Q: The target is a putative ester cyclase from Rhodobacterales: MSKRHLVERWFTAIWENNNAAVLAELLHPSVRESNTLDGMPNPHDDFPVLVEAVHRLIGRFSVDILHHMEDGDWTSTFFVLRSDVHGSEQNVSADGIVMMRFIDNQIAELRSRFDAFTFFEQLGQLPEEAMPACLAGQRLTWA

The starting binder is a nanobody, numbered sequentially along its chain: EVQLVESGGGLVQAGGSLRLSCVASGIIAENHILAWYRQPPGNERDWVATIYKDQLSYADSVKGRFTVSRDNAKNTLYLQMNSLEPEDTATYYCWDFNSRIWGQGTLVTVSS

Backbone model:
């Protein structure tokens, strides 16, 4: 199976279909994850919890791969998460990048960055203009 | 910390059946992802089957022949292996994905 197909299966099975039983199929037992969403606990414990939380927030969603590059055992994939499909409960579009290193068709290292600001801003959970305000040196506060 | 101990391995003729057990020394949370792997002689460990709550997944090479299950009251993971083939010869390991703990392994030898 190609690395592209493995990345596609990652997004479809784990994220879109919320099928955590596939994690042990796709992840090498030595898998290292160096970048997760800030404030999340142990990454091995977090994937099912994180995926379930996203489904509770927006309902069903799709992940489209916009760019995919390979260099040796590594992939770099630019993707867009969209909640514009049947079963979606919100209207969200946010992108990200995931890098994966493979050993024998399994992910041995995973590094990701997701545009959480756009995601939560679109959900109404951040003040409007939060990013420009922070860049101007303003402190965000909660009332 | 959970410790995992496999048992039930042995010598069996092709076409036979065997049930492996993996007993945990402590409580395994119901939301843990538990899996069976196998390591054929001279090869790397290969994934065999996974159970997460009511979700099951199997490697293509064992679908229809192997069944993974768990008994939470006994802190035990099982692998029922039917229609065994010589290619199933391996050391079988249980794996707790969440704690990243391996068992010691149990050897299964399938003779032709």
């Amino acid at each position: 199976m190609s690395k592209r197909h493995l990345v596609e299966r990652w997004f479809t099975a784990i994220w879109e279909n919320n099928n955590a039983a596939v994690l042990a199929e796709l992840l090498h037992p030595s898998v290292r994850e160096s970048n997760t969403l800030d404030g999340m606990p142990n990454p091995h414990d977090d994937f099912p919890v994180l995926v379930e939380a996203v489904h509770r927030l927006i309902g069903r969603f799709s992940v489209d791969i916009l760019h995919h590059m390979e260099d040796g055992d590594w992939t770099s994939t630019f993707f867009v998460l969209r909640s514009d499909v049947h079963g979606s409960e919100q209207n969200v579009s946010a992108d990200g990048i995931v890098m994966m290193r493979f050993i024998d068709n399994q992910i041995a290292e995973l590094r990701s960055r997701f545009d959480a600001f756009t995601f939560f801003e679109q959900l109404g959970q951040l003040p409007e203009e939060a990013m420009p305000a922070c860049l101007a040196g303003q402190r965000l506060t909660w009332a | 910390e959970v410790q995992l101990v496999e048992s039930g391995g042995g010598l069996v003729q092709a076409g036979g059946s065997l049930r492996l057990s993996c007993v945990a020394s402590g409580i395994i949370a119901e939301n843990h992802i538990l899996a069976w792997y196998r390591q054929p002689p001279g090869n790397e460990r290969d994934w065999v089957a996974t159970i997460y709550k009511d979700q099951l997944s199997y490697a293509d090479s064992v679908k229809g022949r192997f069944t993974v299950s768990r008994d939470n009251a006994k802190n035990t993971l099982y692998l029922q292996m039917n229609s065994l083939e010589p290619e199933d010869t391996a050391t079988y390991y249980c794996w707790d994905f969440n704690s990243r703990i391996w068992g010691q392994g149990t050897l299964v030898t399938v003779s032709s």

A: The structures and binding effects here, however plausible, are computed predictions rather than measurements.

Q: The first trial puts T50→F and Q55→F into the binder's CDR2. Is that affinity-enhancing, affinity-reducing or neutral?

A: Strongly affinity-reducing, by prediction. T50 rests against the target's helical A21 and A24, while binder Q55 hydrogen-bonds to the target backbone at N18, A20 and A21. The variant has no reliable pose. Crowding or lost hydrogen bonds could be responsible, and the starting design remains the parent sequence.

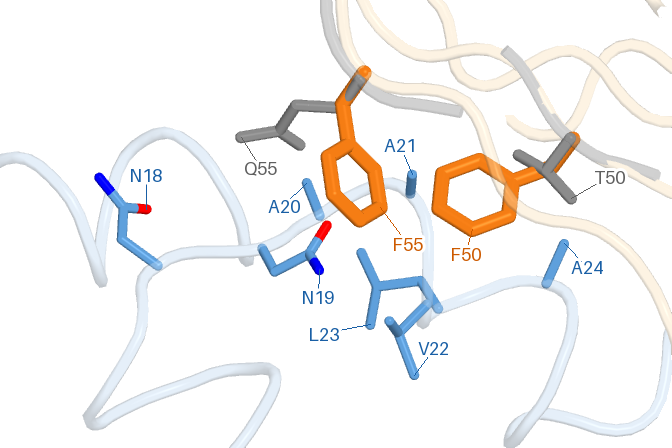
T50→F and Q55→F overlaid on the parent pose near target N18 to A24, with old side chains gray, new ones orange and target residues blue. Here and below, any dashes link polar atoms that lie close in one sampled model; a bond that most other predictions lack is treated as absent in the text.

Q: How do I33→L in CDR1 and S57→V in CDR2 affect complex formation?

A: It is predicted to be heavily disfavoured. In the parent sequence, I33 touches target L23 and S57 touches target A21. Both mutations are chemically modest, yet no convincing complex emerges, and the contacts don't reveal why.

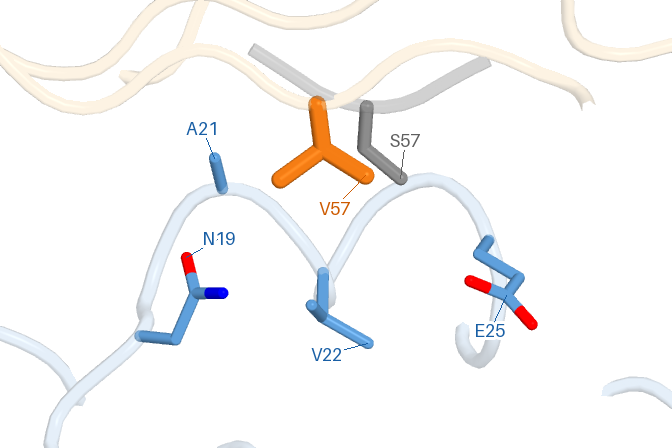
S57→V beside target N19, A21, V22 and E25.

Q: Tighter or looser binding after Y52→V in CDR2?

A: Much looser, as modelled. The tyrosine lies against target A20 and A21, and with valine the binder cannot be placed with confidence. A short, branched side chain probably cannot cover that helical surface as a ring does.

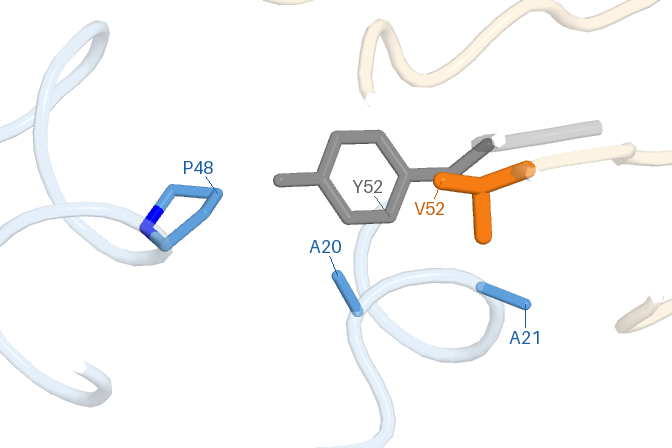
Y52→V beside target A20, A21 and P48.

Q: Is the L56→T variant, also in CDR2, going to bind worse?

A: No, about equally in the prediction. Leucine and threonine both only graze target A21, so little seems to be at stake in this exchange. The parent sequence keeps leucine.

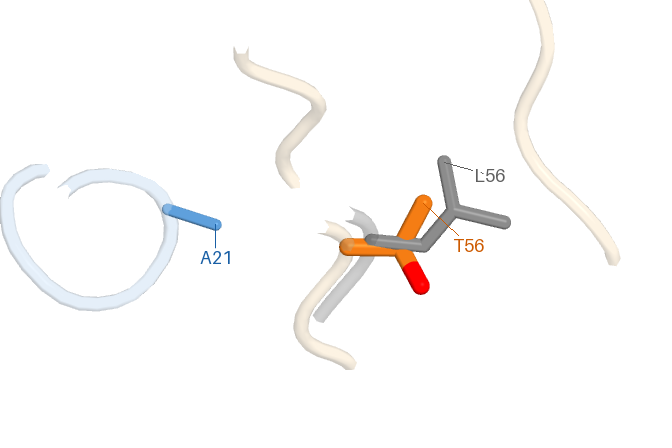
L56→T next to target A21.

Q: What happens to binding when CDR3 carries R100→S?

A: Predicted binding deteriorates sharply. The arginine leans on target V31 and hydrogen-bonds to its backbone and to target H44. Serine yields no dependable pose, presumably because it lacks the reach to bridge those residues.

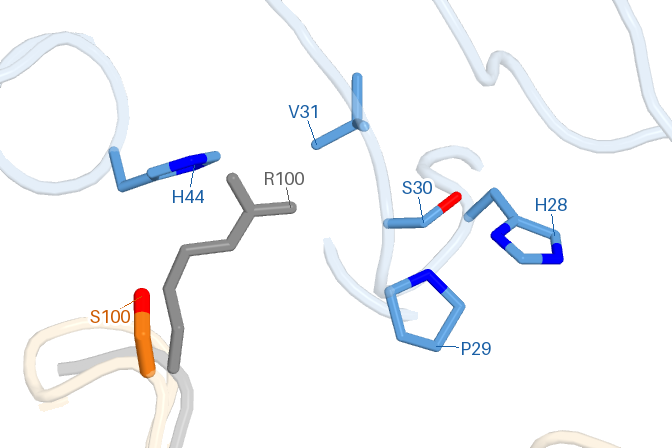
R100→S overlaid on the parent pose near target P29, V31 and H44.

Q: Suppose someone swaps in T50→A and S57→A. Is that an upgrade?

A: Yes, a predicted upgrade, and this becomes the parent sequence. Binder A50 keeps target A21 but lets go of A24, while binder A57 touches target V22 as well as A21. The binder's L56 backbone gains a hydrogen bond to target N19, and Q55 loses its bond to target A21. Smaller side chains may let CDR2 settle differently against the helix, though neither mutation can take the credit alone.

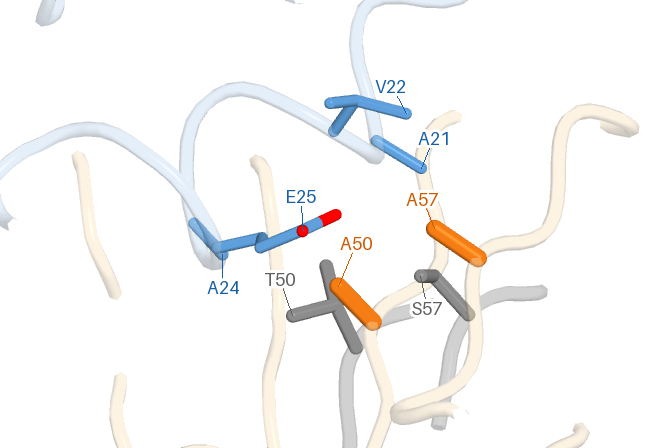
T50→A and S57→A beside target A21, V22, A24 and E25.

Q: How would you classify A57→M with R100→I: enhancing, reducing or neutral?

A: Expected affinity is greatly reduced. The methionine replaces an alanine lying against target A21 and V22, and isoleucine cannot make arginine's hydrogen bonds to target V31 and H44. No credible pose remains. Losing the arginine could suffice, so methionine's share is unclear.

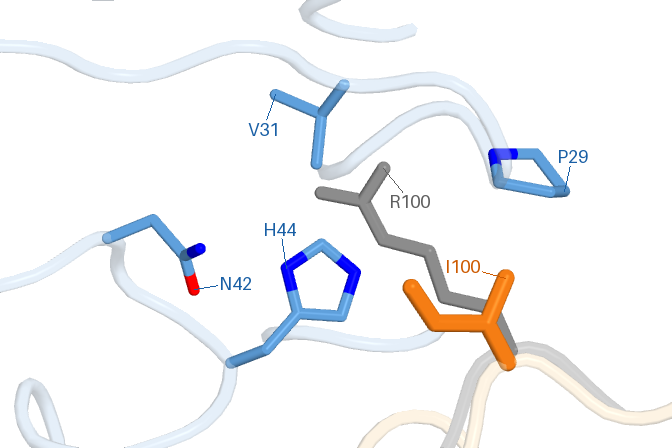
R100→I overlaid on the parent pose near target V31, N42 and H44.

Q: Predict the effect on complex formation of I51→Y in CDR2 with N98→V in CDR3.

A: It is predicted to be disfavoured. Binder position 51 loses its faint touch on target A21. Valine rests on target D45 but gives up asparagine's hydrogen bond to the target's H44 backbone. Bonds from binder Y37 to target A24 and binder L56 to target N19 also go, which may outweigh Q55 regaining its bond to target A21.

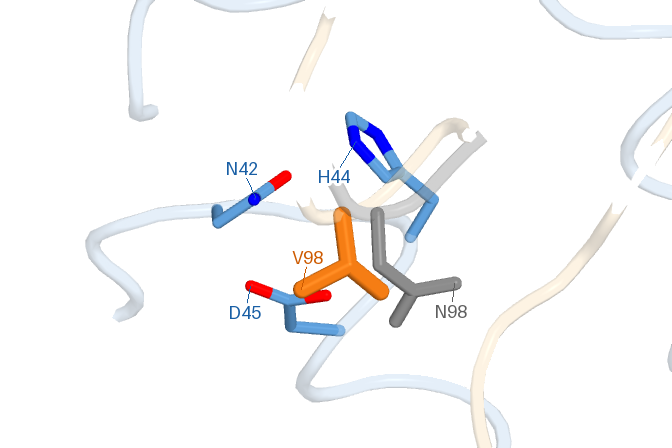
N98→V beside target N42, H44 and D45.

Q: Tighter or looser with N98→D and R100→P?

A: Looser, the prediction says. Neither new residue keeps a steady contact, so their predecessors' hydrogen bonds to target V31 and H44 vanish, as does binder L56's bond to target N19. CDR3 seems to lose its polar grip.

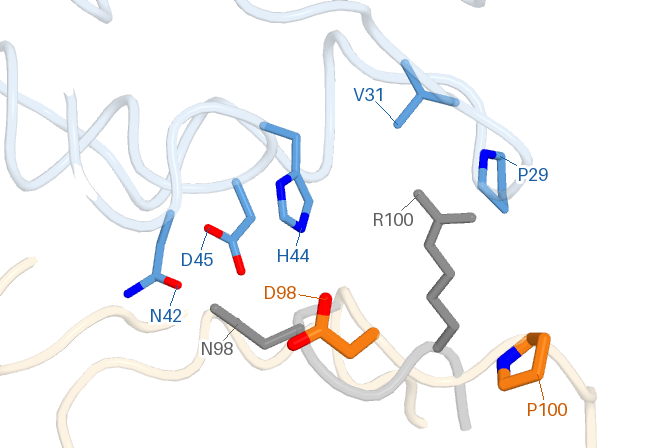
N98→D and R100→P near target V31, N42, H44 and D45.

Q: Will the L56→F variant bind the target worse?

A: No, it is predicted to bind better, and it becomes the parent sequence. Both residues make the same backbone hydrogen bond to target N19, so the contacts don't explain the gain.

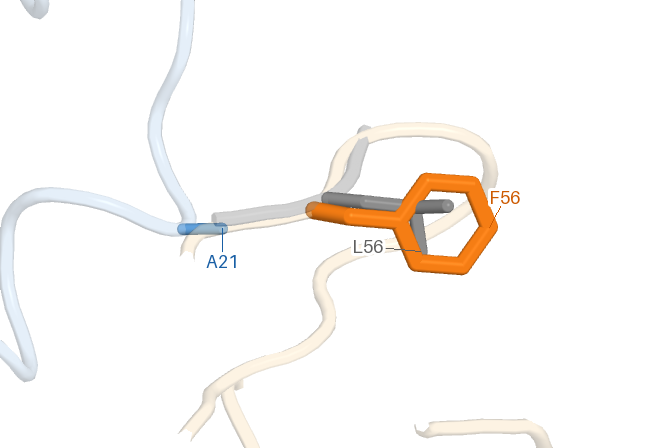
L56→F next to target A21.

Q: What happens to binding with F97→A and S99→R in CDR3?

A: Modelled binding improves, and both mutations join the parent sequence. Binder position 97 trades target L27 for H44, which binder I33 now touches too. Binder R100 gains a hydrogen bond to target N42, although a salt bridge between binder K53 and target E52 is lost. Removing the ring may let the loop reseat. Position 99 has no steady contact before or after, but this trial cannot exclude a contribution from it.

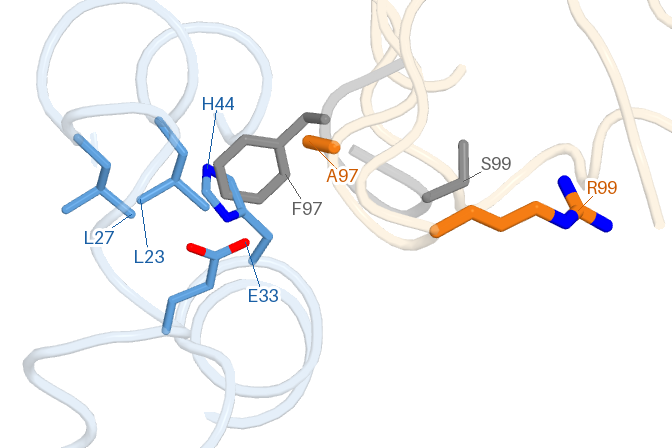
F97→A and S99→R near target L23, L27, E33 and H44.

Q: Would A35→S in CDR1 together with N98→T be an upgrade?

A: No, a computed downgrade. Binder position 35 just brushes target A24 either way. N98 now hydrogen-bonds to both target D45 and the H44 backbone, and threonine keeps only the D45 bond, which may explain the decline. Around target A21, binder A50 loses contact while Q55 regains a hydrogen bond.

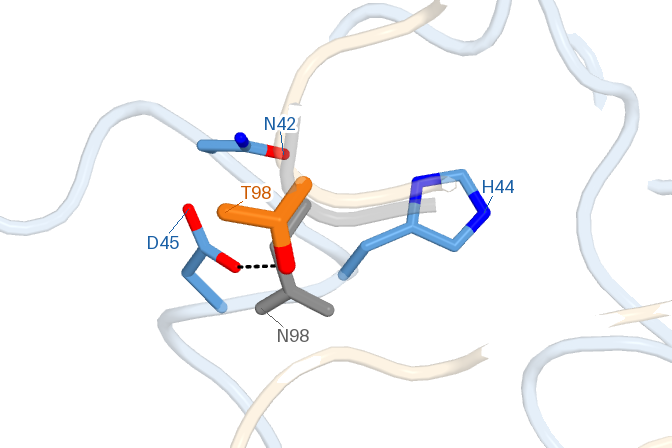
N98→T beside target N42, H44 and D45.

Q: Is Q55→T with R100→D affinity-enhancing, affinity-reducing or neutral?

A: Severely affinity-reducing, as predicted. In the parent sequence, Q55 bonds to the target backbone at N18 and A20, and R100 to the target's P29 backbone and N42. The variant finds no trustworthy pose. Both replacements are shorter, and aspartate cannot donate hydrogen bonds as arginine does, so both anchors may fail.

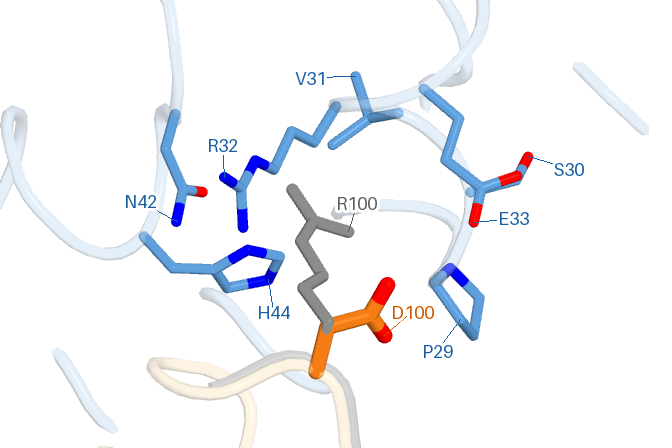
R100→D overlaid on the parent pose near target P29, E33, N42 and H44.

Q: What do you predict for complex formation with N98→D and R100→E?

A: It is expected to be strongly disfavoured, with no well-defined pose. Carboxylates replace the side chains that bond to target H44, D45, P29 and N42. That removes hydrogen-bond donors and may add repulsion from target D45.

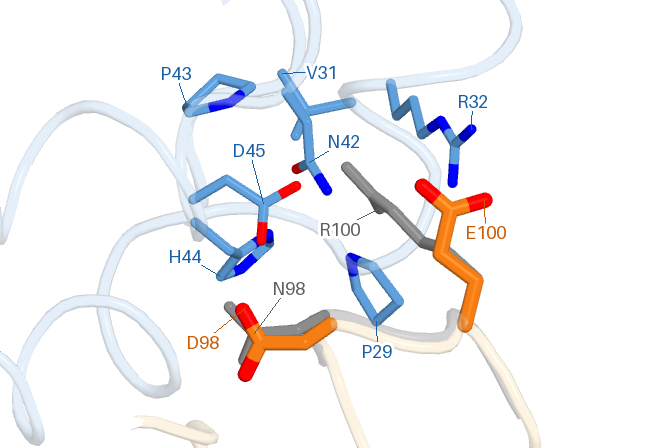
N98→D and R100→E overlaid on the parent pose near target P29, N42, H44 and D45.

Q: Tighter or looser after A50→T and F56→L?

A: Far looser, by prediction. Threonine regains target A24 and binder Q55 bonds to target A21 again, but position 56 loses its backbone bond to target N19, and binder Y52 leaves target P48. Leucine makes that N19 bond in an earlier design with A50, so threonine may be shifting CDR2, though the two reversions aren't separated here.

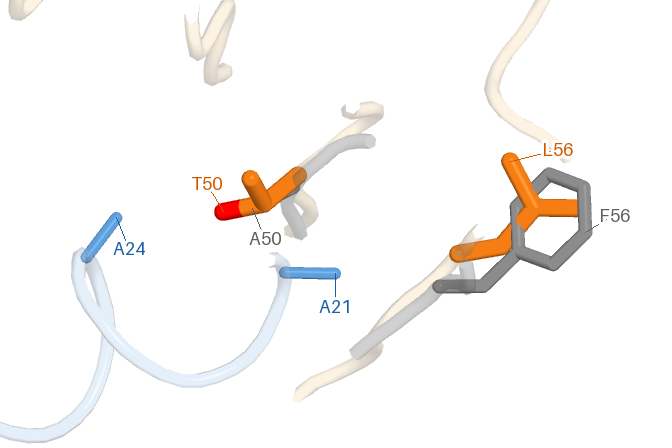
A50→T and F56→L beside target A21 and A24.

Q: Is N98→L going to bind worse?

A: Yes, worse in the prediction. Leucine sits against target D45 but forms neither of asparagine's hydrogen bonds, to that residue or to the target's H44 backbone. As the two are similar in size, the polar amide is probably what matters.

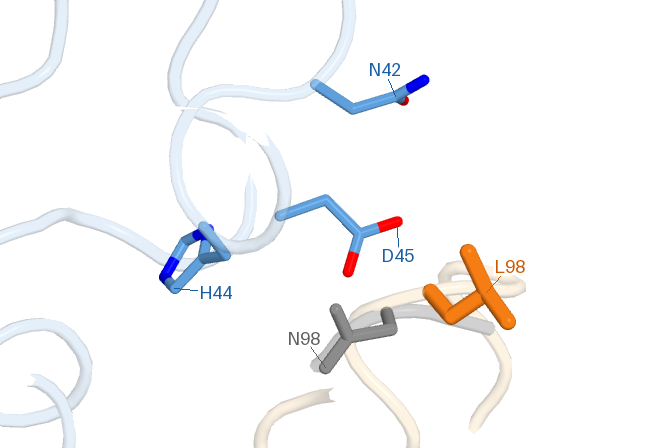
N98→L beside target N42, H44 and D45.

Q: What happens when the binder carries A97→G?

A: Binding is expected to deteriorate. Alanine's methyl group nestles against target H44, whereas glycine only skims target N42 and H44. Lost packing, a more flexible loop or both could account for it.

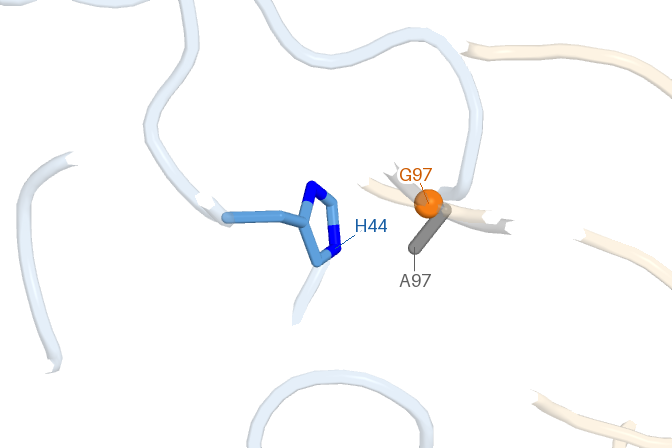
A97→G next to target H44.

Q: Suppose Q55→N and A97→M go in. An upgrade?

A: No, a predicted downgrade. Asparagine still touches target N19 but, being shorter, seems unable to reach the target backbone at N18 and A20. Methionine contacts target L23, A24, L27 and H44, yet binder I33 loses target H44 and binder R100 loses its bond to target N42. Broader packing at one position may come at its neighbours' expense.

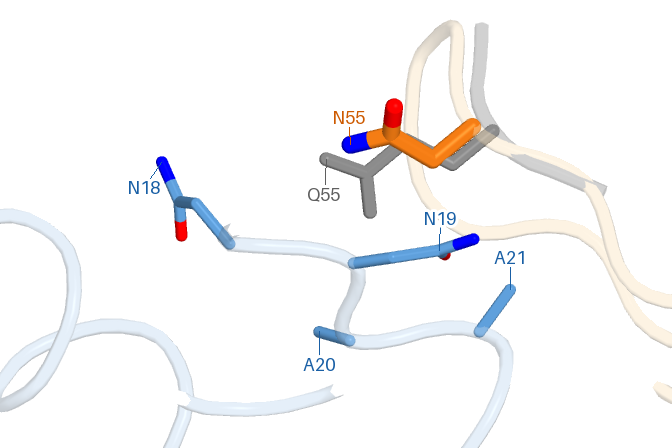
Q55→N beside target N18, N19, A20 and A21.

Q: Which design comes out best overall?

A: The one carrying T50→A, L56→F, S57→A, F97→A and S99→R. It is predicted to bind far better than the start, with moderate confidence in the modelled interface.

Its sequence is: EVQLVESGGGLVQAGGSLRLSCVASGIIAENHILAWYRQPPGNERDWVAAIYKDQFAYADSVKGRFTVSRDNAKNTLYLQMNSLEPEDTATYYCWDANRRIWGQGTLVTVSS

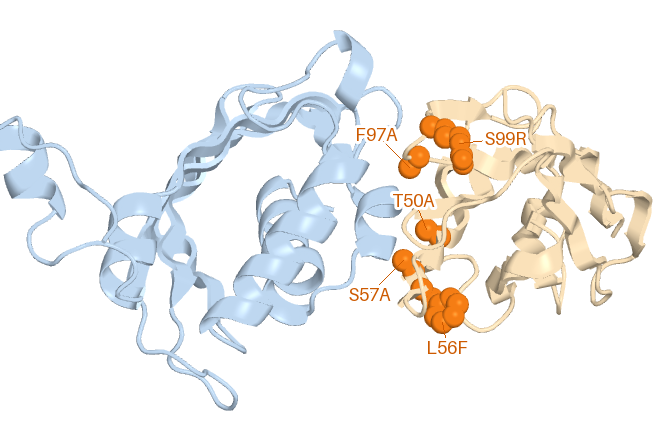
The whole final complex, with the target pale blue, the binder pale orange and side chains that differ from the start as orange spheres.

Q: What does this target want from a binder?

A: The predictions favour two polar anchors with packing between them. In CDR2, Q55 and the F56 backbone hydrogen-bond to the target's N18 to A20 stretch, with aromatic Y52 alongside. In CDR3, the N98 amide bonds to target H44 and D45, and the long R100 reaches target P29 and N42. The binder's framework aromatics Y37, W47 and W102, with W95 in CDR3, cover target A24, E25 and P29, though no trial tests them.

They also favour phenylalanine at binder position 56 and alanine at 50, 57 and 97, although those alanines arrive in paired mutations. They disfavour shrinking Y52 or R100, a hydrophobic residue at 98 and glycine at 97. On paired evidence only, they also argue against replacing Q55, adding bulk at the alanines, or putting acidic side chains at 98 and 100.